# Design review: an antibody Fv against an Ilumatobacter repeat protein

The starting design was an antibody Fv that sat across several helices and connecting loops of its target, a tetratrico peptide repeat group 5 domain-containing protein from Ilumatobacter. Binding was never measured; all structures and outcomes here were computed predictions.

Target: MNVVDTEIAELRSEVERNPNDSFLRCNLAQLLASVGDHQAAMLHLGAAMQHARGPVAAGCVVAAIRIVTDDYARLWQLPAPSPDVALLSA

Starting design: VH: EVQLVESGGGVVQPGGSLRLSCVASGFSKYHFNMNWVRQAPGKGLEWVAFVMQNPDVSYYAESVRGRFTISRDDSKNTVFLQMDSLRPEDTAIYYCAKNATEGETQSSLNILLHWGQGTLVTVSS VL: QSALTQPASVSGSPGQSITISCTGTSSDLGDYDYVSWYRQHPGEAPKAIIFDVSKRLSGISNRFSGSKFGNTASLTISGLQAEDEADYYCAADTDDEQILFGGGTKVTVL

Structure prediction before any mutation:
């Protein structure tokens, strides 16, 4: 198993032990996007937004959504989503 | 278990710079969400800055925005606070503090559960 | 942005109960249940004791209880003991993605 696959597996285990931890889901989503699995990344970001507690956690999730959606739009030559649209599409 | 050790404090003249370090251990690298909190002598606590890993985001108190930069070195589990354009009101003990994980609190992630011993920064002429 | 308002000091005799207030605005404190409390003994770093208004951290005595009504959060220490003599800070998450601390309350055990 290569380094990135090992990190994804470890982080999935952390998320399973901490299912409401929005920071962990943001981290996992960014790794999943790095290997091209933007669909799984966005599913974790959607769950992260639902569990975000307080403005710091919510702000971190919004930033992660923007990073993943901008990366996806660039890869497929789509217009970049606005921050409001990216938040709602999660 | 979780250990945080600050260093880099000292005496500096107004307008000067210092770089603080916080070496961290005892937690999964995936829970790297760290803060600086300061306490002026005989005064209360003031949150200063926050940084996390992936996504790489940071936040600052208004009193330090534009002058301080929080950063990290993932390979060494170290957080830095670069303090520029220092003022006498920045004189304080600076603490490194880590947010709780869900396993530690079951919900809140904004509780500062782990703290270092602090490092003293004195800004005077 | 101002600190949350706490009394500068509160005192009590051993075995009695004391209450520390923490008052903010609706946007800093009243609208949300993200209030936490920290205890700091002299020469030591702060230690978290209460989060989410009323939840005690592991190892914290049930003599410590928290509540919130309107724009005021409260920490109550019952059965006051000498070891409770310390500085106490409330904290809240704000709308601006900052942690806002109270000014601190010195608790004295007489």
């Amino acid at each position: 198993m290569n380094v990135v696959d090992t990190e994804i597996a470890e982080l999935r285990s952390e998320v399973e032990r901490n299912p409401n931890d929005s920071f962990l889901r943001c981290n996992l989503a960014q790794l999943l996007a790095s290997v091209g699995d933007h669909q799984a990344a966005m599913l974790h970001l959607g769950a992260a937004m639902q569990h975000a507690r307080g403005p710091v956690a919510a702000g971190c999730v919004v930033a992660a959504i923007r990073i993943v959606t901008d990366d996806y739009a660039r890869l497929w030559q789509l217009p970049a989503p606005s921050p409001d649209v990216a938040l709602l599409s999660a | 278990e979780v250990q945080l050790v600050e260093s880099g404090g000292g005496v500096v003249q107004p307008g000067g710079s210092l770089r603080l370090s916080c070496v961290a251990s005892g937690f999964s690298k995936y829970h790297f969400n760290m803060n600086w909190v300061r306490q002026a002598p005989g005064k209360g606590l003031e949150w200063v800055a926050f940084v996390m890993q992936n996504p790489d985001v940071s936040y600052y108190a208004e009193s330090v925005r534009g002058r301080f930069t929080i950063s990290r070195d993932d390979s060494k589990n170290t957080v830095f606070l670069q303090m520029d354009s220092l003022r006498p009101e920045d004189t304080a003990i600076y603490y490194c503090a880590k947010n709780a994980t869900e396993g530690e609190t079951q919900s809140s992630l904004n509780i500062l559960l782990h703290w270092g011993q602090g490092t003293l920064v004195t800004v005077s002429s | 942005q101002s600190a949350l308002t706490q009394p500068a000091s509160v005192s009590g005799s051993p075995g009695q109960s004391i209450t520390i207030s923490c008052t903010g605005t609706s946007s800093d404190l009243g609208d949300y249940d993200y209030v936490s409390w920290y205890r700091q003994h002299p020469g030591e770093a702060p230690k978290a004791i209460i989060f989410d208004v009323s939840k005690r951290l592991s190892g914290i005595s049930n003599r410590f209880s928290g509540s919130k009504f309107g724009n005021t959060a409260s920490l109550t220490i019952s059965g006051l003991q000498a070891e409770d003599e310390a500085d106490y800070y409330c904290a809240a998450d704000t709308d601006d993605e900052q942690i806002l601390f109270g000014g601190g309350t010195k608790v004295t055990v007489l």

Numbering is sequential along each chain, and binder residues are marked VH or VL.

VH K29, Y30 and H31 faced an acidic helix bearing target E7, E10 and E14, while CDR-H2 lay against target F23, N27 and V56. CDR-H3 followed the target loop from N18 to D21, and VL covered target R53 to V56. This design was the first baseline, the best so far against which a trial was judged.

## 1. VH N54S

VH N54 hydrogen-bonded to target N27 and rested against Q30. With N54S, the binder was predicted to grip the target about the same, and the baseline stayed. Serine gave up the bonds to target N27 but formed one to Q30, while VH Q53 bonded to target N27 instead, suggesting an even trade.

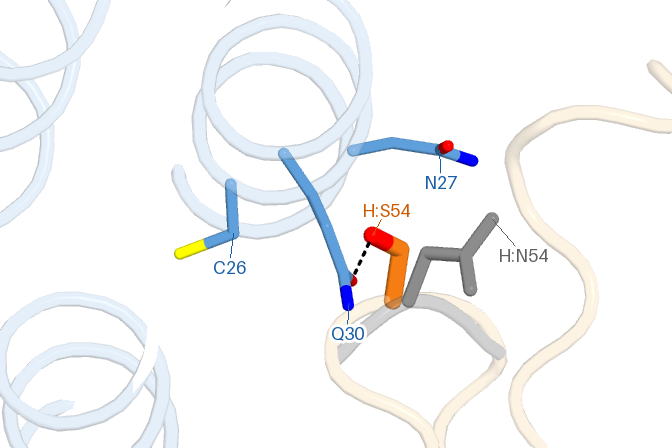
VH N54S beside target C26, N27 and Q30, with the old side chain gray, the new one orange and target residues blue. Here and below, any dashes link polar atoms that lie close in one sampled model; some don't hold up in repeat predictions, and the text doesn't count them.

## 2. VH N54H

Histidine replaced the same asparagine beside target N27 and Q30. Of the baseline and the N54H variant, neither was predicted to be the better binder, so the swap was set aside. Histidine kept the backbone bond to target N27 and the packing on both neighbours, apparently adding nothing useful.

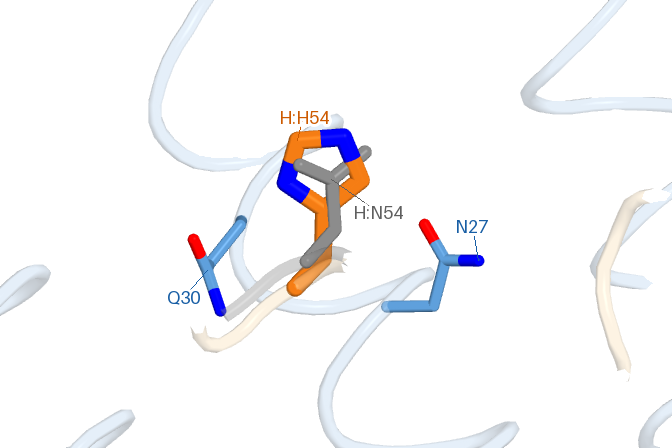
VH N54H beside target N27 and Q30.

## 3. VH N54Y + VH L109I

Tyrosine replaced the asparagine facing target N27 and Q30, and isoleucine replaced VH L109, which lay against target D21 and F23. The pair was predicted to make a better binder and became the baseline.

VH Y54 lost the hydrogen bonds but spread over target C26, N27, Q30 and I67, while VH I109 kept only target F23. The ring plausibly buried more surface than serine or histidine could, though this trial could not separate the swaps.

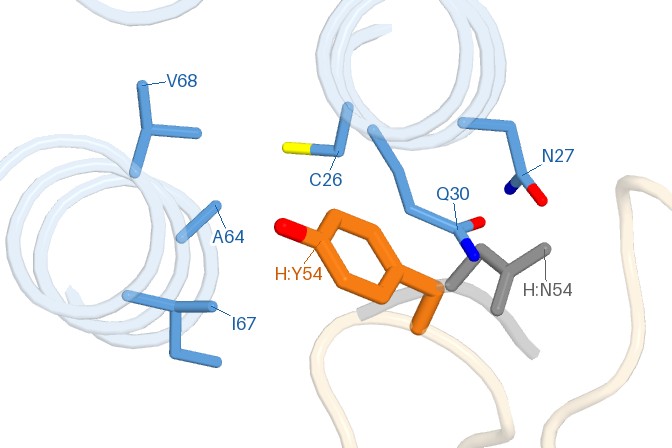
VH N54Y among target C26, N27, Q30 and I67.

## 4. VL T94F

VL T94, in CDR-L3, only grazed target P55. With T94F in place, predicted binding was far weaker than for the baseline, and threonine stayed. The variant could not be placed reliably on the target, so contacts offered no explanation; there may have been no room for a ring.

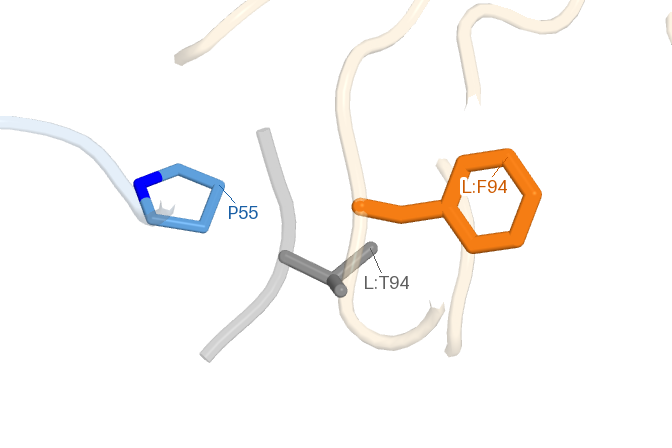
VL T94F beside target P55.

## 5. VH Y54N

This swap restored asparagine where tyrosine covered target C26, N27, Q30 and I67. With Y54N, the binder was predicted to grip the target worse. Asparagine merely brushed target Q30. Because VH I109 remained, the comparison isolated a benefit of tyrosine, probably its broader packing, and tyrosine was kept.

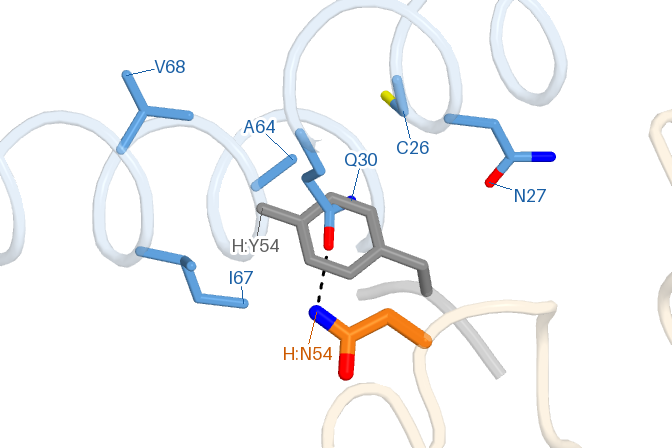
VH Y54N among target C26, N27, Q30 and I67.

## 6. VL Y34F

VL Y34, in CDR-L1, lay along target R53, G54 and P55 and hydrogen-bonded to the G54 backbone. Of the baseline and the Y34F variant, the better predicted binder was the variant, by far, and it was carried forward.

Phenylalanine kept only target R53, and the Fv shifted, bringing VH N33 onto target F23 and VH F50 onto target P55. Removing the hydroxyl may have freed the Fv to settle into a better overall fit.

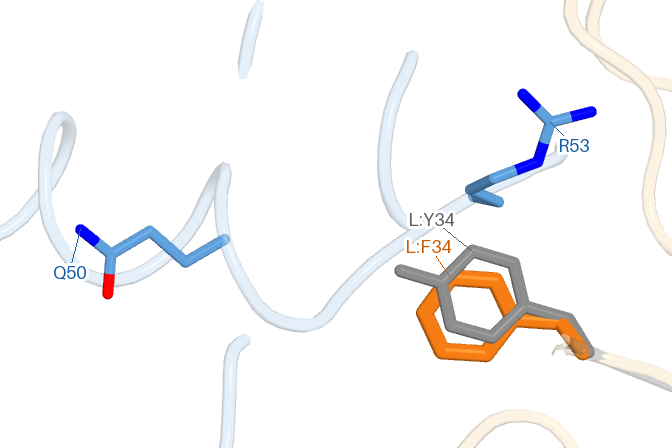
VL Y34F near target Q50 and R53, with the old binder overlaid on the new pose.

## 7. VH F50K + VL Y32D

VH F50 rested on target P55, and VL Y32 both packed against and hydrogen-bonded to target R53. The pair was predicted to make a far poorer binder and was dropped. No dependable pose emerged. Trading interface rings for charges, which are costly to bury, could have hurt at either site.

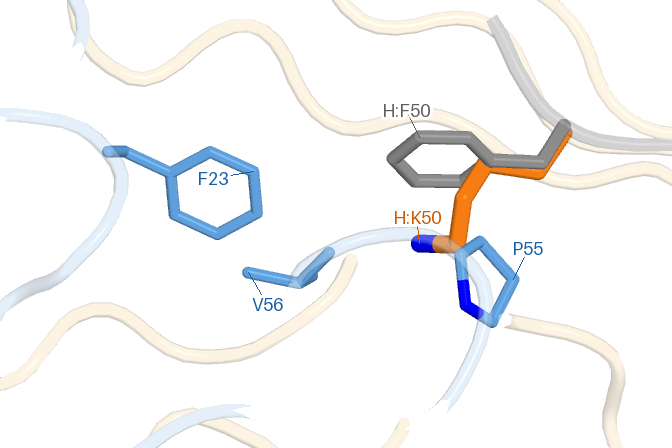
VH F50K overlaid on the earlier pose, near target F23, P55 and V56.

## 8. VH Y30R + VL E97F

VH Y30 hydrogen-bonded to target E10 and N27 and touched L11 and L24; VL E97 lay against target A58. With both swaps in place, predicted binding was stronger, and the variant became the baseline.

VH R30 formed salt bridges with target E7, E10 and E14, although VH K29 lost its own bridge. VL F97 covered target A57, A58 and V61. A cation seemed to suit the acidic helix and a ring the nonpolar patch, but either might have supplied the gain.

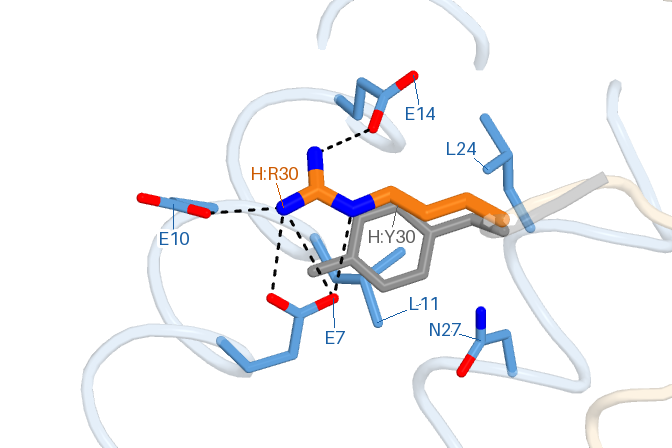
VH Y30R facing target E7, E10, L11 and E14.

## 9. VL Y32D

By now VL Y32 made only glancing contact with target R53. With Y32D, the binder was predicted to grip the target far worse, and tyrosine stayed. Aspartate hydrogen-bonded to target N20, but the Fv moved and VH R30 lost target E7, E10 and L11. The local bond apparently came at a greater cost elsewhere.

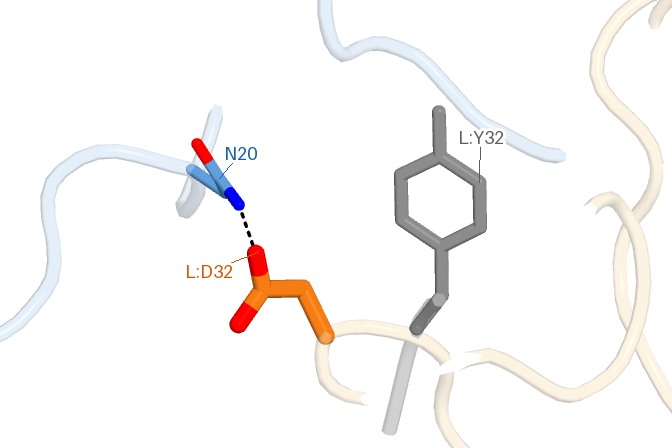
VL Y32D near target N20, with the old binder overlaid on the new pose.

## 10. VH G103D + VH N110Q

In CDR-H3, VH G103 skimmed target N18, while VH N110 bonded to the target H51 backbone and touched A52. Between baseline and variant, the better predicted binder was the baseline, by a wide margin.

Aspartate found no lasting partner, and glutamine lay against target F23 in a shifted pose that cost VH R30 its bridges to target E7 and E14. The longer amide may have been unable to keep the backbone bond, though losing glycine's flexibility could also have mattered.

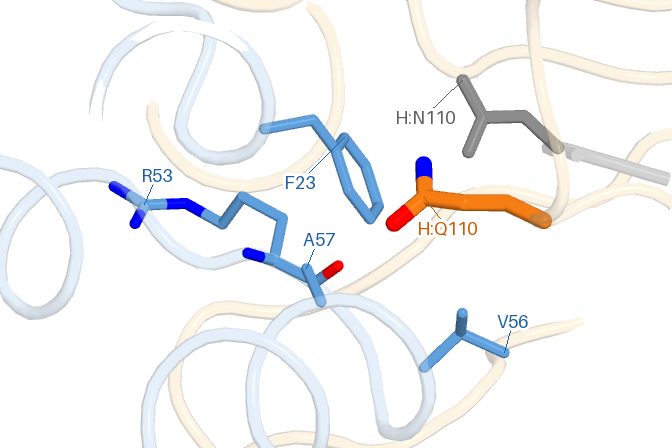
VH N110Q near target F23, R53, V56 and A57, with the old binder overlaid on the new pose.

## 11. VH N110F

Here VH N110, the partner of target H51 and A52, changed alone. N110F was predicted to make a far poorer binder and was not kept. Its placement was uncertain, but phenylalanine is larger and cannot hydrogen-bond through its side chain. Together with the glutamine trial, this suggested a site suited to a short polar residue.

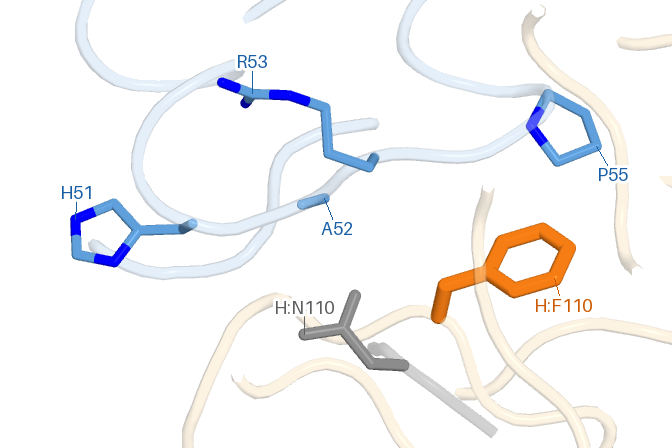
VH N110F overlaid on the earlier pose, near target H51, A52, R53 and P55.

## 12. VL D95Q

VL D95 formed a salt bridge with target R53. With D95Q in place, binding was predicted to be much weaker than for the baseline, which stood. The variant had no trustworthy pose, but a neutral amide could not have preserved the charge pair, a likely reason for the loss.

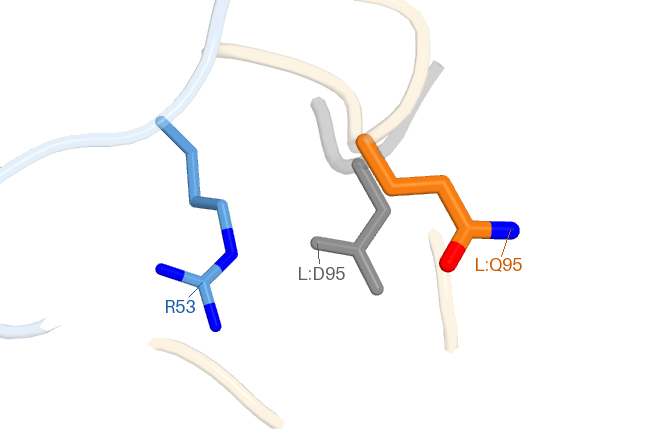
VL D95Q overlaid on the earlier pose, beside target R53.

## 13. VH F50T

VH F50 sat against target F23, P55 and V56. With F50T, the binder was predicted to grip the target far worse, and phenylalanine stayed. No reliable complex was obtained. Threonine was probably too small and polar to span this hydrophobic patch, consistent with the paired trial that put lysine here.

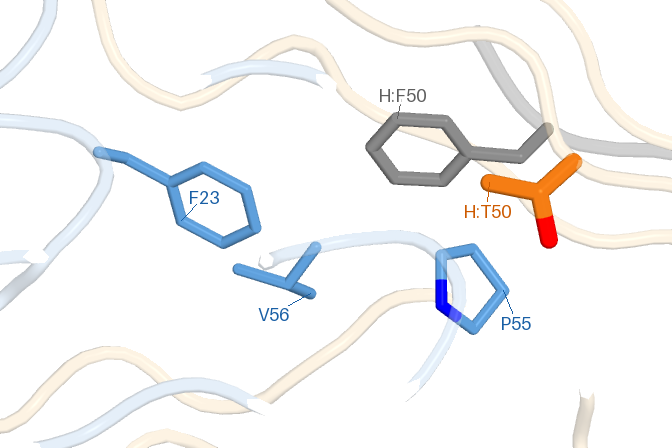
VH F50T beside target F23, P55 and V56.

## 14. VL F97P

VL F97 covered target A57, A58 and V61. Of the baseline and the F97P variant, the baseline was by far the better predicted binder. Proline hardly reached target V56, and VH W47 and F50 lost target P55 and F23, respectively. Both the missing ring and proline's constraint on the loop may have contributed.

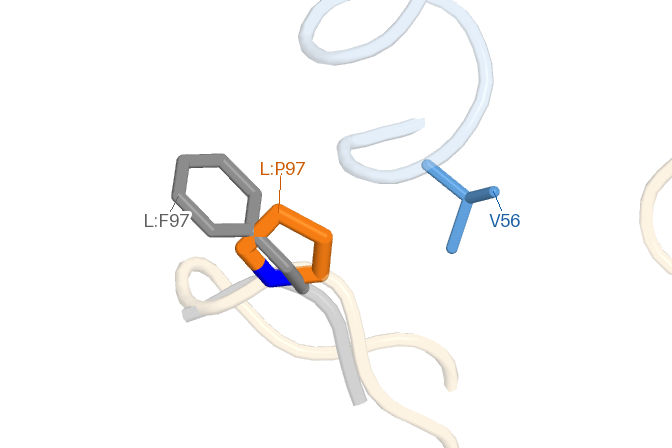
VL F97P near target V56, with the old binder overlaid on the new pose.

## 15. VH H31E

VH H31 leaned on target L24. H31E was predicted to leave the binder on par with the baseline and was not adopted. Glutamate packed against target F23 and L24 but came close to the like charges of E14 and D21. Added packing may have offset the repulsion.

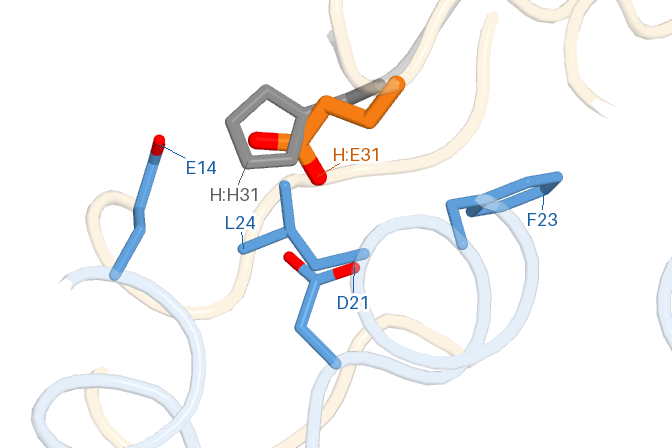
VH H31E among target E14, D21, F23 and L24.

## 16. VH Y59K + VL Y32F

VH Y59 had no consistent target contact, and VL Y32 just brushed target R53. With both swaps in place, predicted binding was far weaker, and neither was kept. The variant's position was unresolved, and the sparse original contacts did not explain the loss.

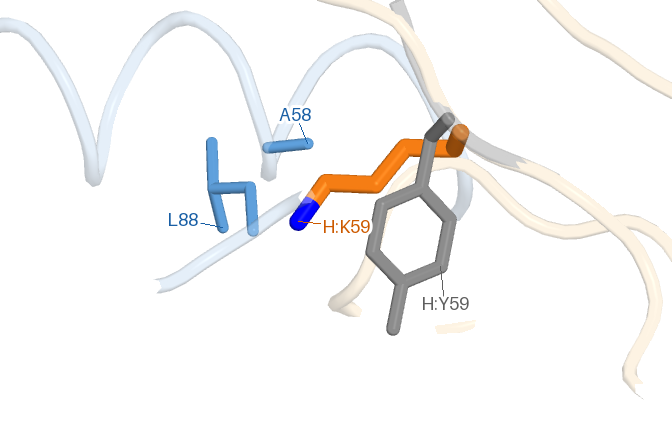
VH Y59K overlaid on the earlier pose, near target A58 and L88.

## 17. VH E102M + VL D93E

VH E102 lay along target N18, N20 and D21, bonding to the N20 and D21 backbones; VL D93 touched target R53. With these swaps, the binder was predicted to grip the target far worse, and the baseline stood.

Methionine kept the packing but lost the side-chain hydrogen bonds. VL E93 moved onto target P55 and V56 as the Fv shifted, and VH W47 and F50 lost target P55. Either the missing bonds or the displaced packing could have been responsible.

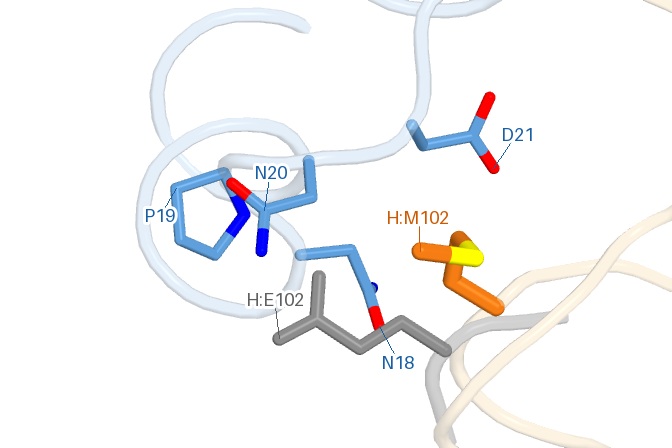
VH E102M beside target N18, P19, N20 and D21.

## The final design and what the target wants

The best design was the baseline from trial 8, carrying VH Y30R + N54Y + L109I and VL Y34F + E97F. It was predicted to bind far better than the start, with a confidently modelled interface.

Final design: VH: EVQLVESGGGVVQPGGSLRLSCVASGFSKRHFNMNWVRQAPGKGLEWVAFVMQYPDVSYYAESVRGRFTISRDDSKNTVFLQMDSLRPEDTAIYYCAKNATEGETQSSINILLHWGQGTLVTVSS VL: QSALTQPASVSGSPGQSITISCTGTSSDLGDYDFVSWYRQHPGEAPKAIIFDVSKRLSGISNRFSGSKFGNTASLTISGLQAEDEADYYCAADTDDFQILFGGGTKVTVL

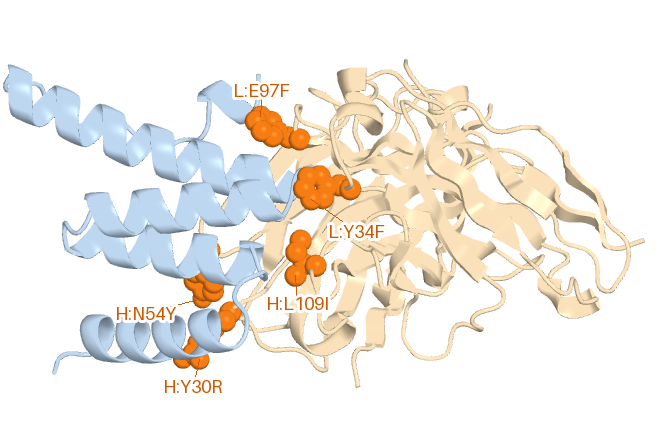
The final complex, with the target pale blue, the binder pale orange and side chains that differ from the start as orange spheres.

The predictions favored aromatic rings across the interface: VH F50 on target F23, P55 and V56, VH Y54 against target N27, and phenylalanine over tyrosine at VL 34, beside target H51 to R53. VL F97 suited the nonpolar patch at target A57, A58 and V61, and VH R30 suited the acidic helix, although their gain was only seen jointly. VH I109 was never shown to help alone.

Along the target's loops, the predictions favored closely matched polar groups: an acid at VL 95 for target R53, a short amide at VH 110 for the target H51 backbone and, less certainly, glutamate at VH 102 for target N20 and D21. VH 31 tolerated glutamate as well as histidine.

They disfavored bulky rings at VL 94 and VH 110, threonine at VH 50, proline at VL 97 and aspartate at VL 32. Light contact did not make a position safe to change, and several large predicted losses came with lost contacts well away from the swap.